Reading an antibody interface on a LuxR-type domain

The starting antibody Fv covers a patch of helices and loops, with hydrophobic side chains and exposed backbone, on an HTH luxR-type domain-containing protein from Actinomycetes. Every structure and outcome here comes from prediction, not measurement.

Target sequence: MAEPPAPGVAALTAQEEQIAQLAASGLTNKEIAHRLFLSHRTVGAHLYRVFPKLGVTSRAGLRDALGSGGSGGRAMPSRTPRPPP

Starting Fv: VH: QVQLVQSGGGVVQPRRSLRLSCAASGFTLSSYGMHWVRQAPGKGLEWVAVIQIYRGRKYYADSVKGRFTVSRDNSKNTLYLQMNSLRAEDTSVYYCARLGYAPGPGGTVSLYLDTWGQGTLVTVSS VL: QPVLTQPPSASGSPGQRVTISCSGSSSDFARAYFNWYQQLPGTAPKLLIYSNNKRPSGVPDRFSGSKSGTSASLAISGLQSEDEAVYYCAAVDPRRYHVIVFGGGTKLTVL

This is the structural model for those sequences.
Amino acid sequence: MAEPPAPGVAALTAQEEQIAQLAASGLTNKEIAHRLFLSHRTVGAHLYRVFPKLGVTSRAGLRDALGSGGSGGRAMPSRTPRPPP
Amino acid sequence: QVQLVQSGGGVVQPRRSLRLSCAASGFTLSSYGMHWVRQAPGKGLEWVAVIQIYRGRKYYADSVKGRFTVSRDNSKNTLYLQMNSLRAEDTSVYYCARLGYAPGPGGTVSLYLDTWGQGTLVTVSS
Amino acid sequence: QPVLTQPPSASGSPGQRVTISCSGSSSDFARAYFNWYQQLPGTAPKLLIYSNNKRPSGVPDRFSGSKSGTSASLAISGLQSEDEAVYYCAAVDPRRYHVIVFGGGTKLTVL
């Protein structure tokens, strides 16, 4: 049984990381729930805990916060994620 | 009681360096996003930097990027701002502040600075 | 660059109601959460309103916030001499999610 990581540096749990990555790729809470065999309410609760850890207010900030938008030596201007057509 | 106590300010010549400290008590520093905000004399508030919980990601205002570094020492529960290559326009009172959060509609989160340090003055003059 | 615009000053007499406006420069502020900070003379800012209209513990209910579209408003009813301060609206930058945007501040004078 894995011990949950302490709050702080790199503090997403493995499940939180997985849910955050799927949300950043564009899946809805229902789609994530279906894929991971969770309720959509459980997915929402995980994202609520994820957002403040990344310093974002919504799913729209996830891709940049998880990826290259805030990484050190690749300090390029951040971009608003483009919604799919 | 949640508190942020600041130190490390002073008068410094241009192109020199200074490190500001912000000691936290009543909470674990690494469990919150932590911000630096400054205020030039007689002017408004200007966002400077943040260190987030996730991977200790750091972000900076364009005006300080490449010169300032935010960091924390979890064993001392203390936040730092290392300020290099200081300029006259960096003269300000510097505040540290803790990022609080609350649930918002539609599964969103509101973010706000819920606790502020007392401020420390940095004066850059020749 | 997204900006929040506030009037530079406001005034009112004791017992009156004063409002302070905060206008967002971009339609993206329609999704923002507005916060208000009070800065008494010579002190650090203090959280006054969060999440558009919520008060932290210890803030009297004569302070209220509201949001309409891309704009926010702070109302102070029953104005008191100790309300003389600078008031800042703020929001997370709707395009750079890690950045906090502050309004220019409104200096409130109690007459």
């Amino acid at each position: 049984m894995a011990e949950p990581p302490a709050p702080g540096v790199a503090a997403l749990t493995a499940q939180e990381e997985q849910i955050a990555q799927l949300a950043a790729s564009g899946l809805t809470n229902k789609e994530i729930a279906h894929r991971l065999f969770l309720s959509h309410r459980t997915v929402g609760a995980h994202l609520y805990r994820v957002f403040p850890k990344l310093g974002v207010t919504s799913r729209a900030g996830l891709r940049d916060a998880l990826g290259s938008g805030g990484s050190g030596g690749r300090a390029m201007p951040s971009r608003t994620p483009r919604p799919p057509p | 009681q949640v508190q942020l106590v600041q130190s490390g300010g002073g008068v410094v010549q241009p192109r020199r360096s200074l490190r500001l400290s912000c000691a936290a008590s009543g909470f674990t520093l690494s469990s919150y996003g932590m911000h630096w905000v400054r205020q030039a004399p007689g002017k408004g508030l200007e966002w400077v930097a943040v260190i987030q919980i996730y991977r200790g990601r750091k972000y900076y205002a364009d005006s300080v990027k490449g010169r300032f570094t935010v960091s924390r020492d979890n064993s001392k529960n203390t936040l730092y701002l290392q300020m290099n290559s200081l300029r006259a326009e960096d003269t300000s009172v510097y505040y540290c502040a803790r990022l609080g959060y609350a649930p918002g509609p539609g599964g969103t989160v509101s973010l706000y600075l819920d606790t502020w340090g007392q401020g420390t003055l940095v004066t850059v003059s020749s | 660059q997204p900006v929040l615009t506030q009037p530079p000053s406001a005034s009112g007499s004791p017992g009156q109601r004063v409002t302070i406006s905060c206008s967002g420069s971009s339609s993206d502020f329609a999704r923002a959460y507005f916060n208000w900070y009070q800065q008494l003379p010579g002190t650090a800012p203090k959280l006054l309103i969060y999440s558009n209209n919520k008060r932290p513990s210890g803030v009297p209910d004569r302070f209220s916030g509201s949001k309409s579209g891309t704009s926010a408003s702070l109302a102070i009813s029953g104005l008191q001499s100790e309300d003389e301060a600078v008031y800042y609206c703020a929001a997370v930058d709707p395009r750079r999610y890690h950045v906090i945007v502050f309004g220019g501040g409104t200096k409130l004078t109690v007459l």

HC and LC mark the binder's heavy and light chains, and residues without a prefix belong to the target. Numbering is sequential along each chain. Each trial is compared with the parent, the best design so far, which stays in place unless a variant beats it.

1. What does LC R31K do in CDR-L1? The variant ranks about level with the parent. Although the pose shifts, neither arginine nor lysine holds a steady target contact, and the positive charge is conserved.

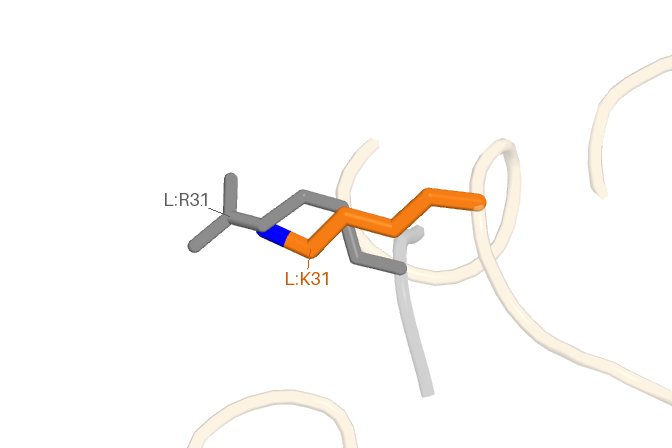
LC R31K, with no target residue near enough to draw; close-ups show old side chains in gray, new ones in orange and target residues in blue. Only one of the repeated predictions is pictured each time, with dashes for its possible hydrogen bonds; a bond that most other predictions lack is treated as absent in the text.

2. How does LC V92I fare in CDR-L3? Predicted affinity is essentially unchanged. Both branched side chains rest against T57, so the extra carbon seems to be tolerated without benefit. The pose moves, and HC L111 loses its packing on P52.

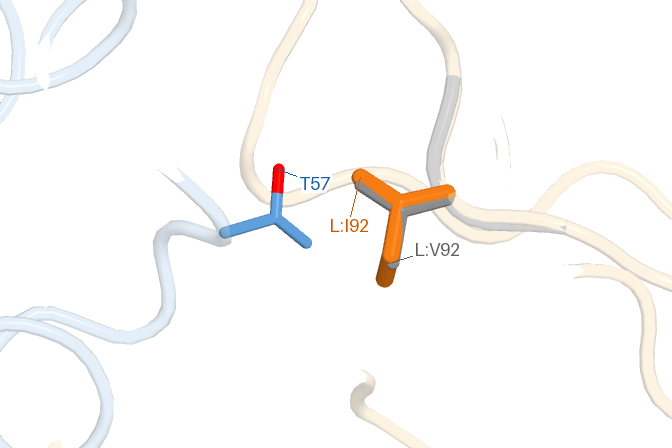
LC V92I beside T57, with the old binder laid onto the new pose.

3. What follows from HC I53V + LC Y97H? The pair ranks better, and both edits are carried forward. In CDR-H2, valine keeps isoleucine's packing and backbone hydrogen bond with K53. In CDR-L3, tyrosine lies against V56, A60, G61 and P81, whereas histidine only grazes G55, V56 and G61. These contacts do not explain the gain, and neither edit is tested alone.

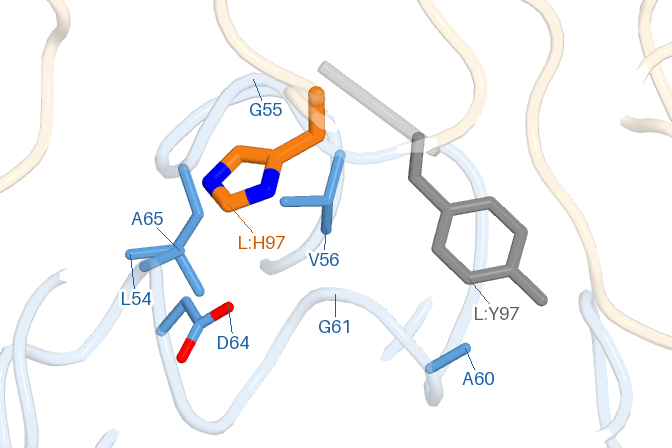
LC Y97H near G55, V56, A60 and G61.

4. How does HC L111G + LC D28G + LC A32I compare? It scores far below the parent, and no reliable pose emerges. The two CDR-L1 positions have no steady contact in the parent, but HC L111 in CDR-H3 covers P52, G55, V56 and T57. Removing that hydrophobic side chain is the likeliest cause.

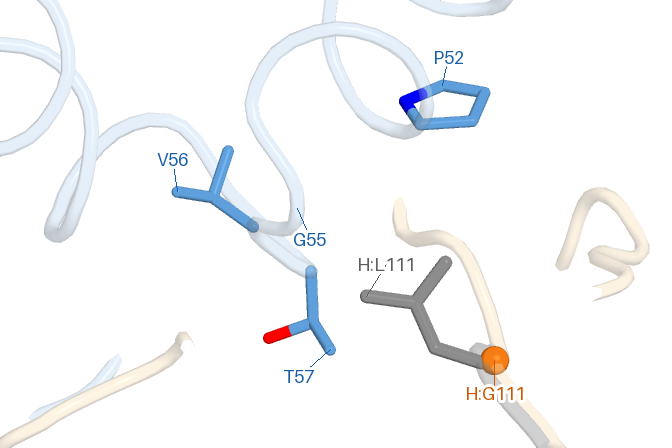
HC L111G near P52, G55, V56 and T57, with the variant laid onto the parent's pose.

5. What happens with HC A102I + HC L111H in CDR-H3? Predicted affinity decreases sharply, and the binder cannot be placed with confidence. Polar, flat histidine may be a poor substitute for leucine against P52 and V56. Isoleucine also adds bulk where HC A102 only brushes Y48, so either edit could contribute.

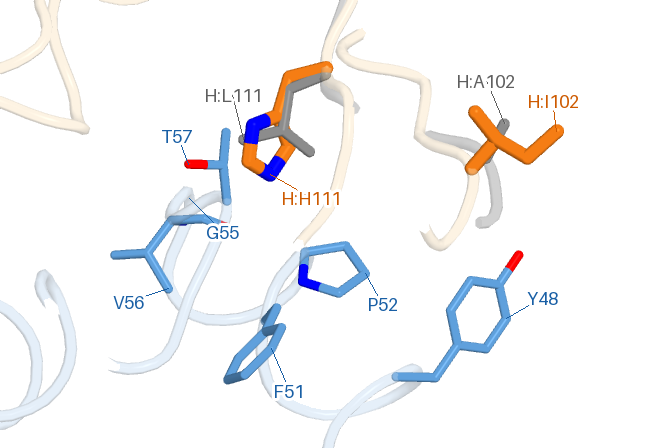
HC L111H + HC A102I near Y48, P52 and V56, with the variant laid onto the parent's pose.

6. Where does HC R57I + HC P103I rank? It ranks far worse. In CDR-H2, arginine donates a hydrogen bond to the L66 backbone, which isoleucine cannot do; it merely skims A65. HC I103 packs on Y48 as proline does, but may loosen CDR-H3. In the shifted pose, HC Y101 leaves Y48, despite new contacts from HC Y54 to E17 and HC G107 to Y48.

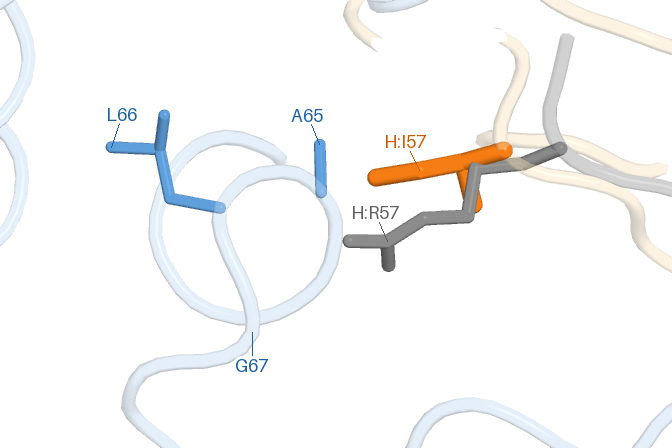
HC R57I beside A65, L66 and G67.

7. What comes of HC R57S + HC Y101N + LC D28N? The score holds roughly steady. Serine gives up the L66 backbone bond and brushes S68 to G70, but HC R55 now bonds to that backbone and may compensate. In CDR-H3, asparagine keeps tyrosine's contact with P52 while losing Y48. LC position 28 still has no steady partner.

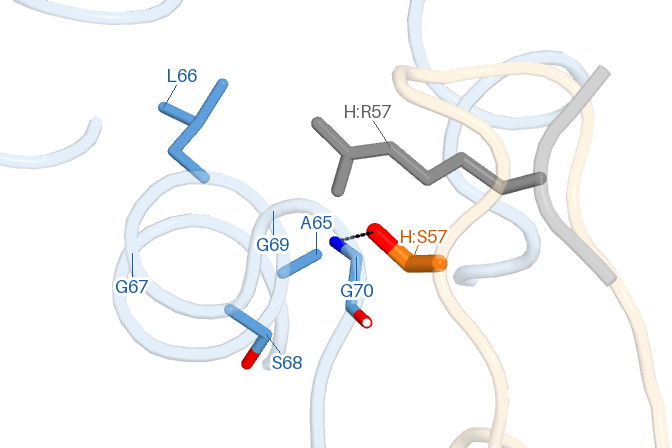
HC R57S near L66, S68, G69 and G70.

8. What does HC G107I do in CDR-H3? The modelled interaction gets much stronger, and this variant becomes the parent. Glycine hardly reaches F51, whereas isoleucine packs on G44, L47 and Y48, plausibly burying a hydrophobic helix face. The pose also shifts: HC S31 meets G8 and hydrogen-bonds to the V9 backbone, while HC V53 leaves K53 and HC Y101 leaves Y48.

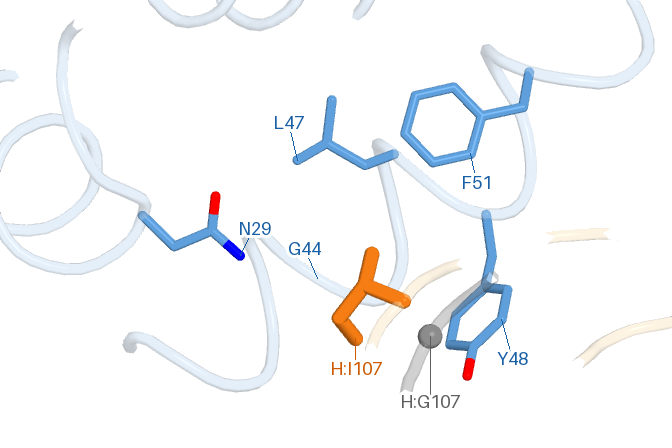
HC G107I among G44, L47, Y48 and F51, with the old binder laid onto the new pose.

9. How does LC V92P perform? It is inferior by the score. Valine sits against T57, but proline scarcely touches it. Since isoleucine keeps that contact in trial 2, a branched side chain seems to reach T57 better than a ring that also constrains the backbone.

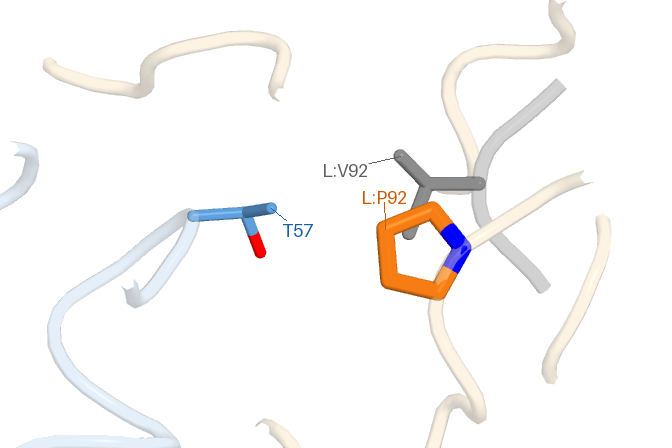
LC V92P beside T57.

10. What is the effect of HC Y101W + HC I107G + LC H97G? Predicted affinity decreases steeply. Tryptophan preserves tyrosine's hydrogen bond to the P7 backbone and its packing on A6, V9 and P52, though not on P7. The glycines give up more: HC I107's hold on G44, L47 and Y48, and LC H97's packing on A60 and G61 and bond to the A60 backbone. Reversing trial 8 probably explains much of the fall.

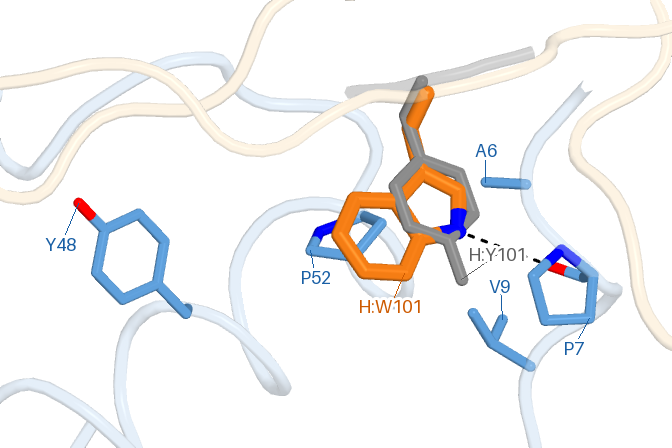
HC Y101W near A6, P7, V9 and P52.

11. How does HC Y54L turn out in CDR-H2? It scores far below the parent and yields no dependable pose. Tyrosine packs on L12, L54 and L66, hydrogen-bonds to E17 and pairs its backbone with that of K53. Leucine is hydrophobic but shorter and has no hydroxyl, suggesting that this site needs the ring, its polar tip or both.

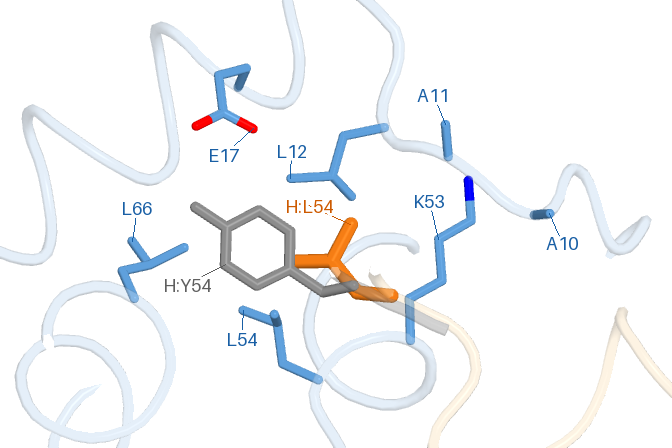
HC Y54L among L12, E17, K53, L54 and L66.

12. What about HC Q52L + HC P105G + HC L111R? The variant ranks far worse, with no trustworthy placement. In the parent, HC Q52 in CDR-H2 only skims L54 and G55, and HC P105 in CDR-H3 skims Y48. Arginine brings a long, charged side chain where leucine fits against G55, V56 and T57. That is the main suspect, although glycine may also loosen the loop.

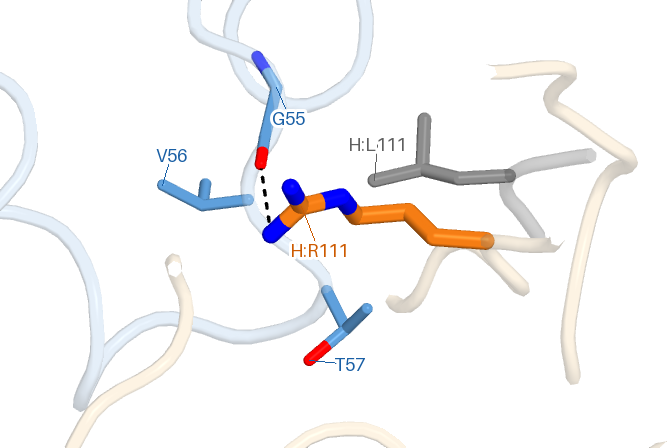
HC L111R beside G55, V56 and T57.

13. How does CDR-H3 respond to HC R98K + HC Y101M + HC P105Y? The modelled interaction gets much weaker. Methionine packs on Y48 and P52 but loses tyrosine's contacts with A6, P7 and V9, including a hydrogen bond its side chain cannot donate. The other edits lose faint contacts with P5 and Y48. As the pose shifts, HC S31 releases G8 and V9.

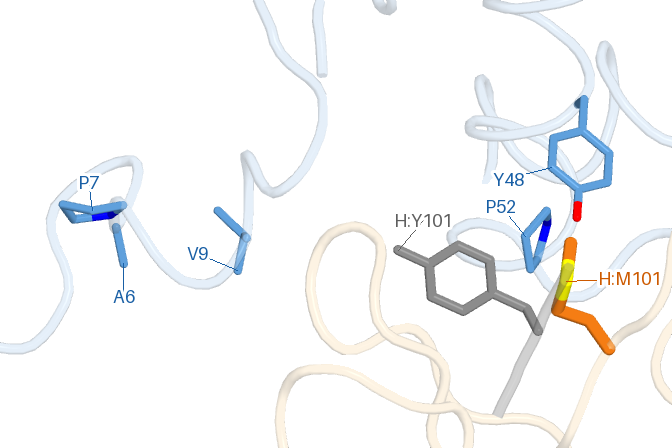
HC Y101M near A6, P7, V9, Y48 and P52.

14. Where does HC Y101F + HC L111Y land? It is far inferior by the score. Phenylalanine lacks the hydroxyl for the P7 backbone and keeps only P52. HC Y111 gains P52 packing and bonds to the F51 and V56 backbones, but no longer packs on T57. Its bulk may drive the pose shift, in which HC I107 loses L47 and HC V109 loses its T57 packing.

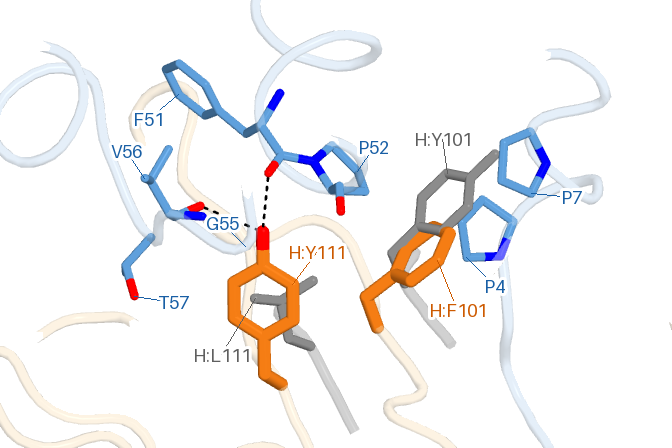
HC L111Y + HC Y101F near P7, F51, P52, V56 and T57.

15. What results from HC P103Q + HC G104M + LC H98Q? Predicted affinity increases, and all three edits enter the parent. The CDR-H3 positions keep their roles at Y48, with HC Q103 packing and HC M104 bonding through its backbone. In CDR-L3, glutamine replaces histidine's glancing contacts with a hydrogen bond to the L54 backbone, and HC Q52 now packs on L54. These additions may explain the gain, though no edit is isolated.

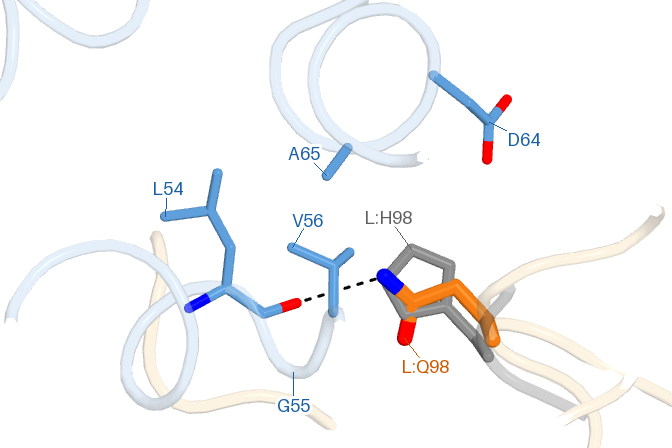
LC H98Q near L54, G55, V56, D64 and A65.

16. What does HC Y32G + HC Y59I change? The ranking hardly moves. In CDR-H1, glycine loses tyrosine's packing on P7 and G8 and its bond to the G8 backbone. In CDR-H2, isoleucine loses light contact with D64 and A65. HC S31 also releases G8 and V9, but the shifted pose adds packing on P52, K53 and V56, which may offset the losses.

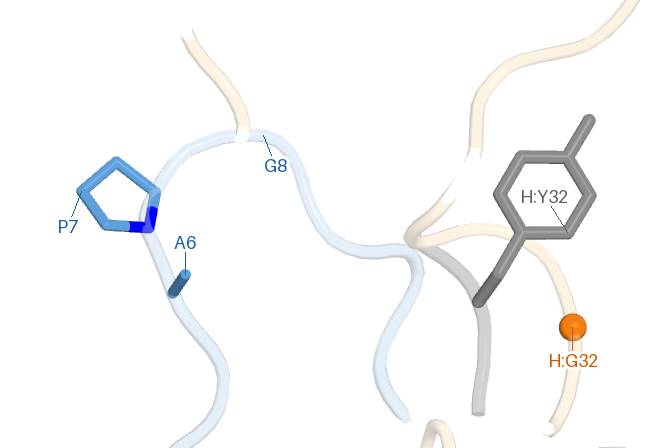
HC Y32G near A6, P7 and G8.

17. How does HC S31W + HC Y101L score? It falls far below the parent. In CDR-H1, tryptophan packs on P5 and A6 instead of making serine's contacts with G8 and V9. Leucine keeps only P52 and cannot supply tyrosine's bond to P7. The new pose also pulls HC Y32 off P7 and G8 and brings HC R57 near R74, where like charges may repel.

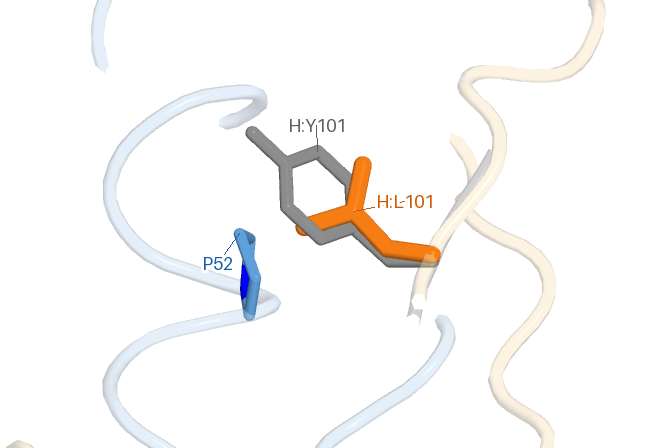
HC Y101L beside P52, with the old binder laid onto the new pose.

18. What is the outcome of HC Q52E + HC R57L + LC R55K? The modelled interaction becomes far weaker. Glutamate loses glutamine's packing on L54, and leucine trades arginine's bonds to the A65 and G67 backbones for packing on G69. Lysine in CDR-L2 loses faint contact with M1 to E3, and the shifted pose frees HC S31 from G8 and V9. HC R55 bonds to L66 as in trial 7, so that bond alone does not guarantee compensation.

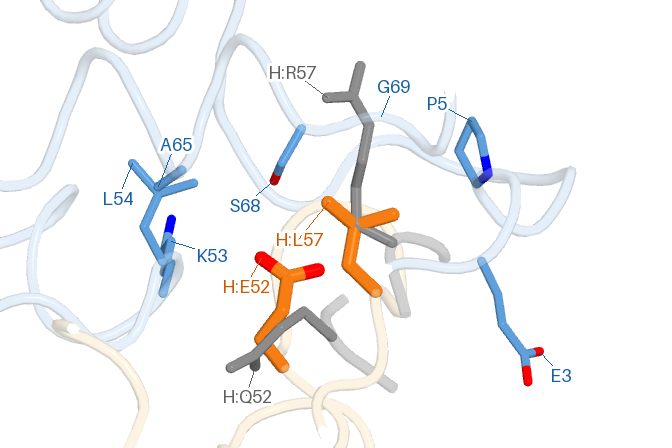
HC R57L + HC Q52E near K53, L54, A65 and G69.

The best design comes from trial 15 and carries HC I53V + HC P103Q + HC G104M + HC G107I + LC Y97H + LC H98Q. It ranks far better than the start and has a confidently predicted interface.

Final Fv: VH: QVQLVQSGGGVVQPRRSLRLSCAASGFTLSSYGMHWVRQAPGKGLEWVAVIQVYRGRKYYADSVKGRFTVSRDNSKNTLYLQMNSLRAEDTSVYYCARLGYAQMPGITVSLYLDTWGQGTLVTVSS VL: QPVLTQPPSASGSPGQRVTISCSGSSSDFARAYFNWYQQLPGTAPKLLIYSNNKRPSGVPDRFSGSKSGTSASLAISGLQSEDEAVYYCAAVDPRRHQVIVFGGGTKLTVL

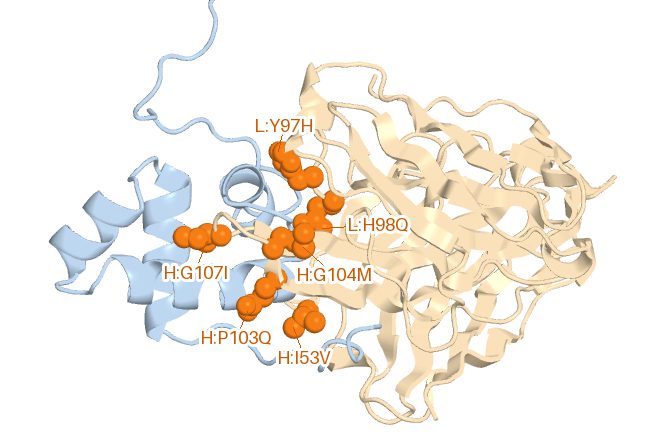
The final complex, with the target pale blue, the binder pale orange and side chains that differ from the start as orange spheres.

What does this target want from a binder? The clearest preferences in the predictions come from single edits: tyrosine at HC 54, spanning L12, L54, L66 and E17; isoleucine at HC 107, covering G44, L47 and Y48; and valine or isoleucine at LC 92, against T57. They also favor leucine at HC 111, on G55 to T57, although every replacement there comes with other edits.

Around this core, the predictions lean toward side chains that donate hydrogen bonds to exposed target backbone: arginine at HC 57, histidine at LC 97, glutamine at LC 98 and, once HC I107 is present, tyrosine at HC 101. The CDR-H1 contacts with P7 to V9 appear more negotiable. The edits to avoid are leucine at HC 54, proline at LC 92 and a return to glycine at HC 107, and probably also aliphatic residues at HC 57 and glycine, aromatic or charged residues at HC 111.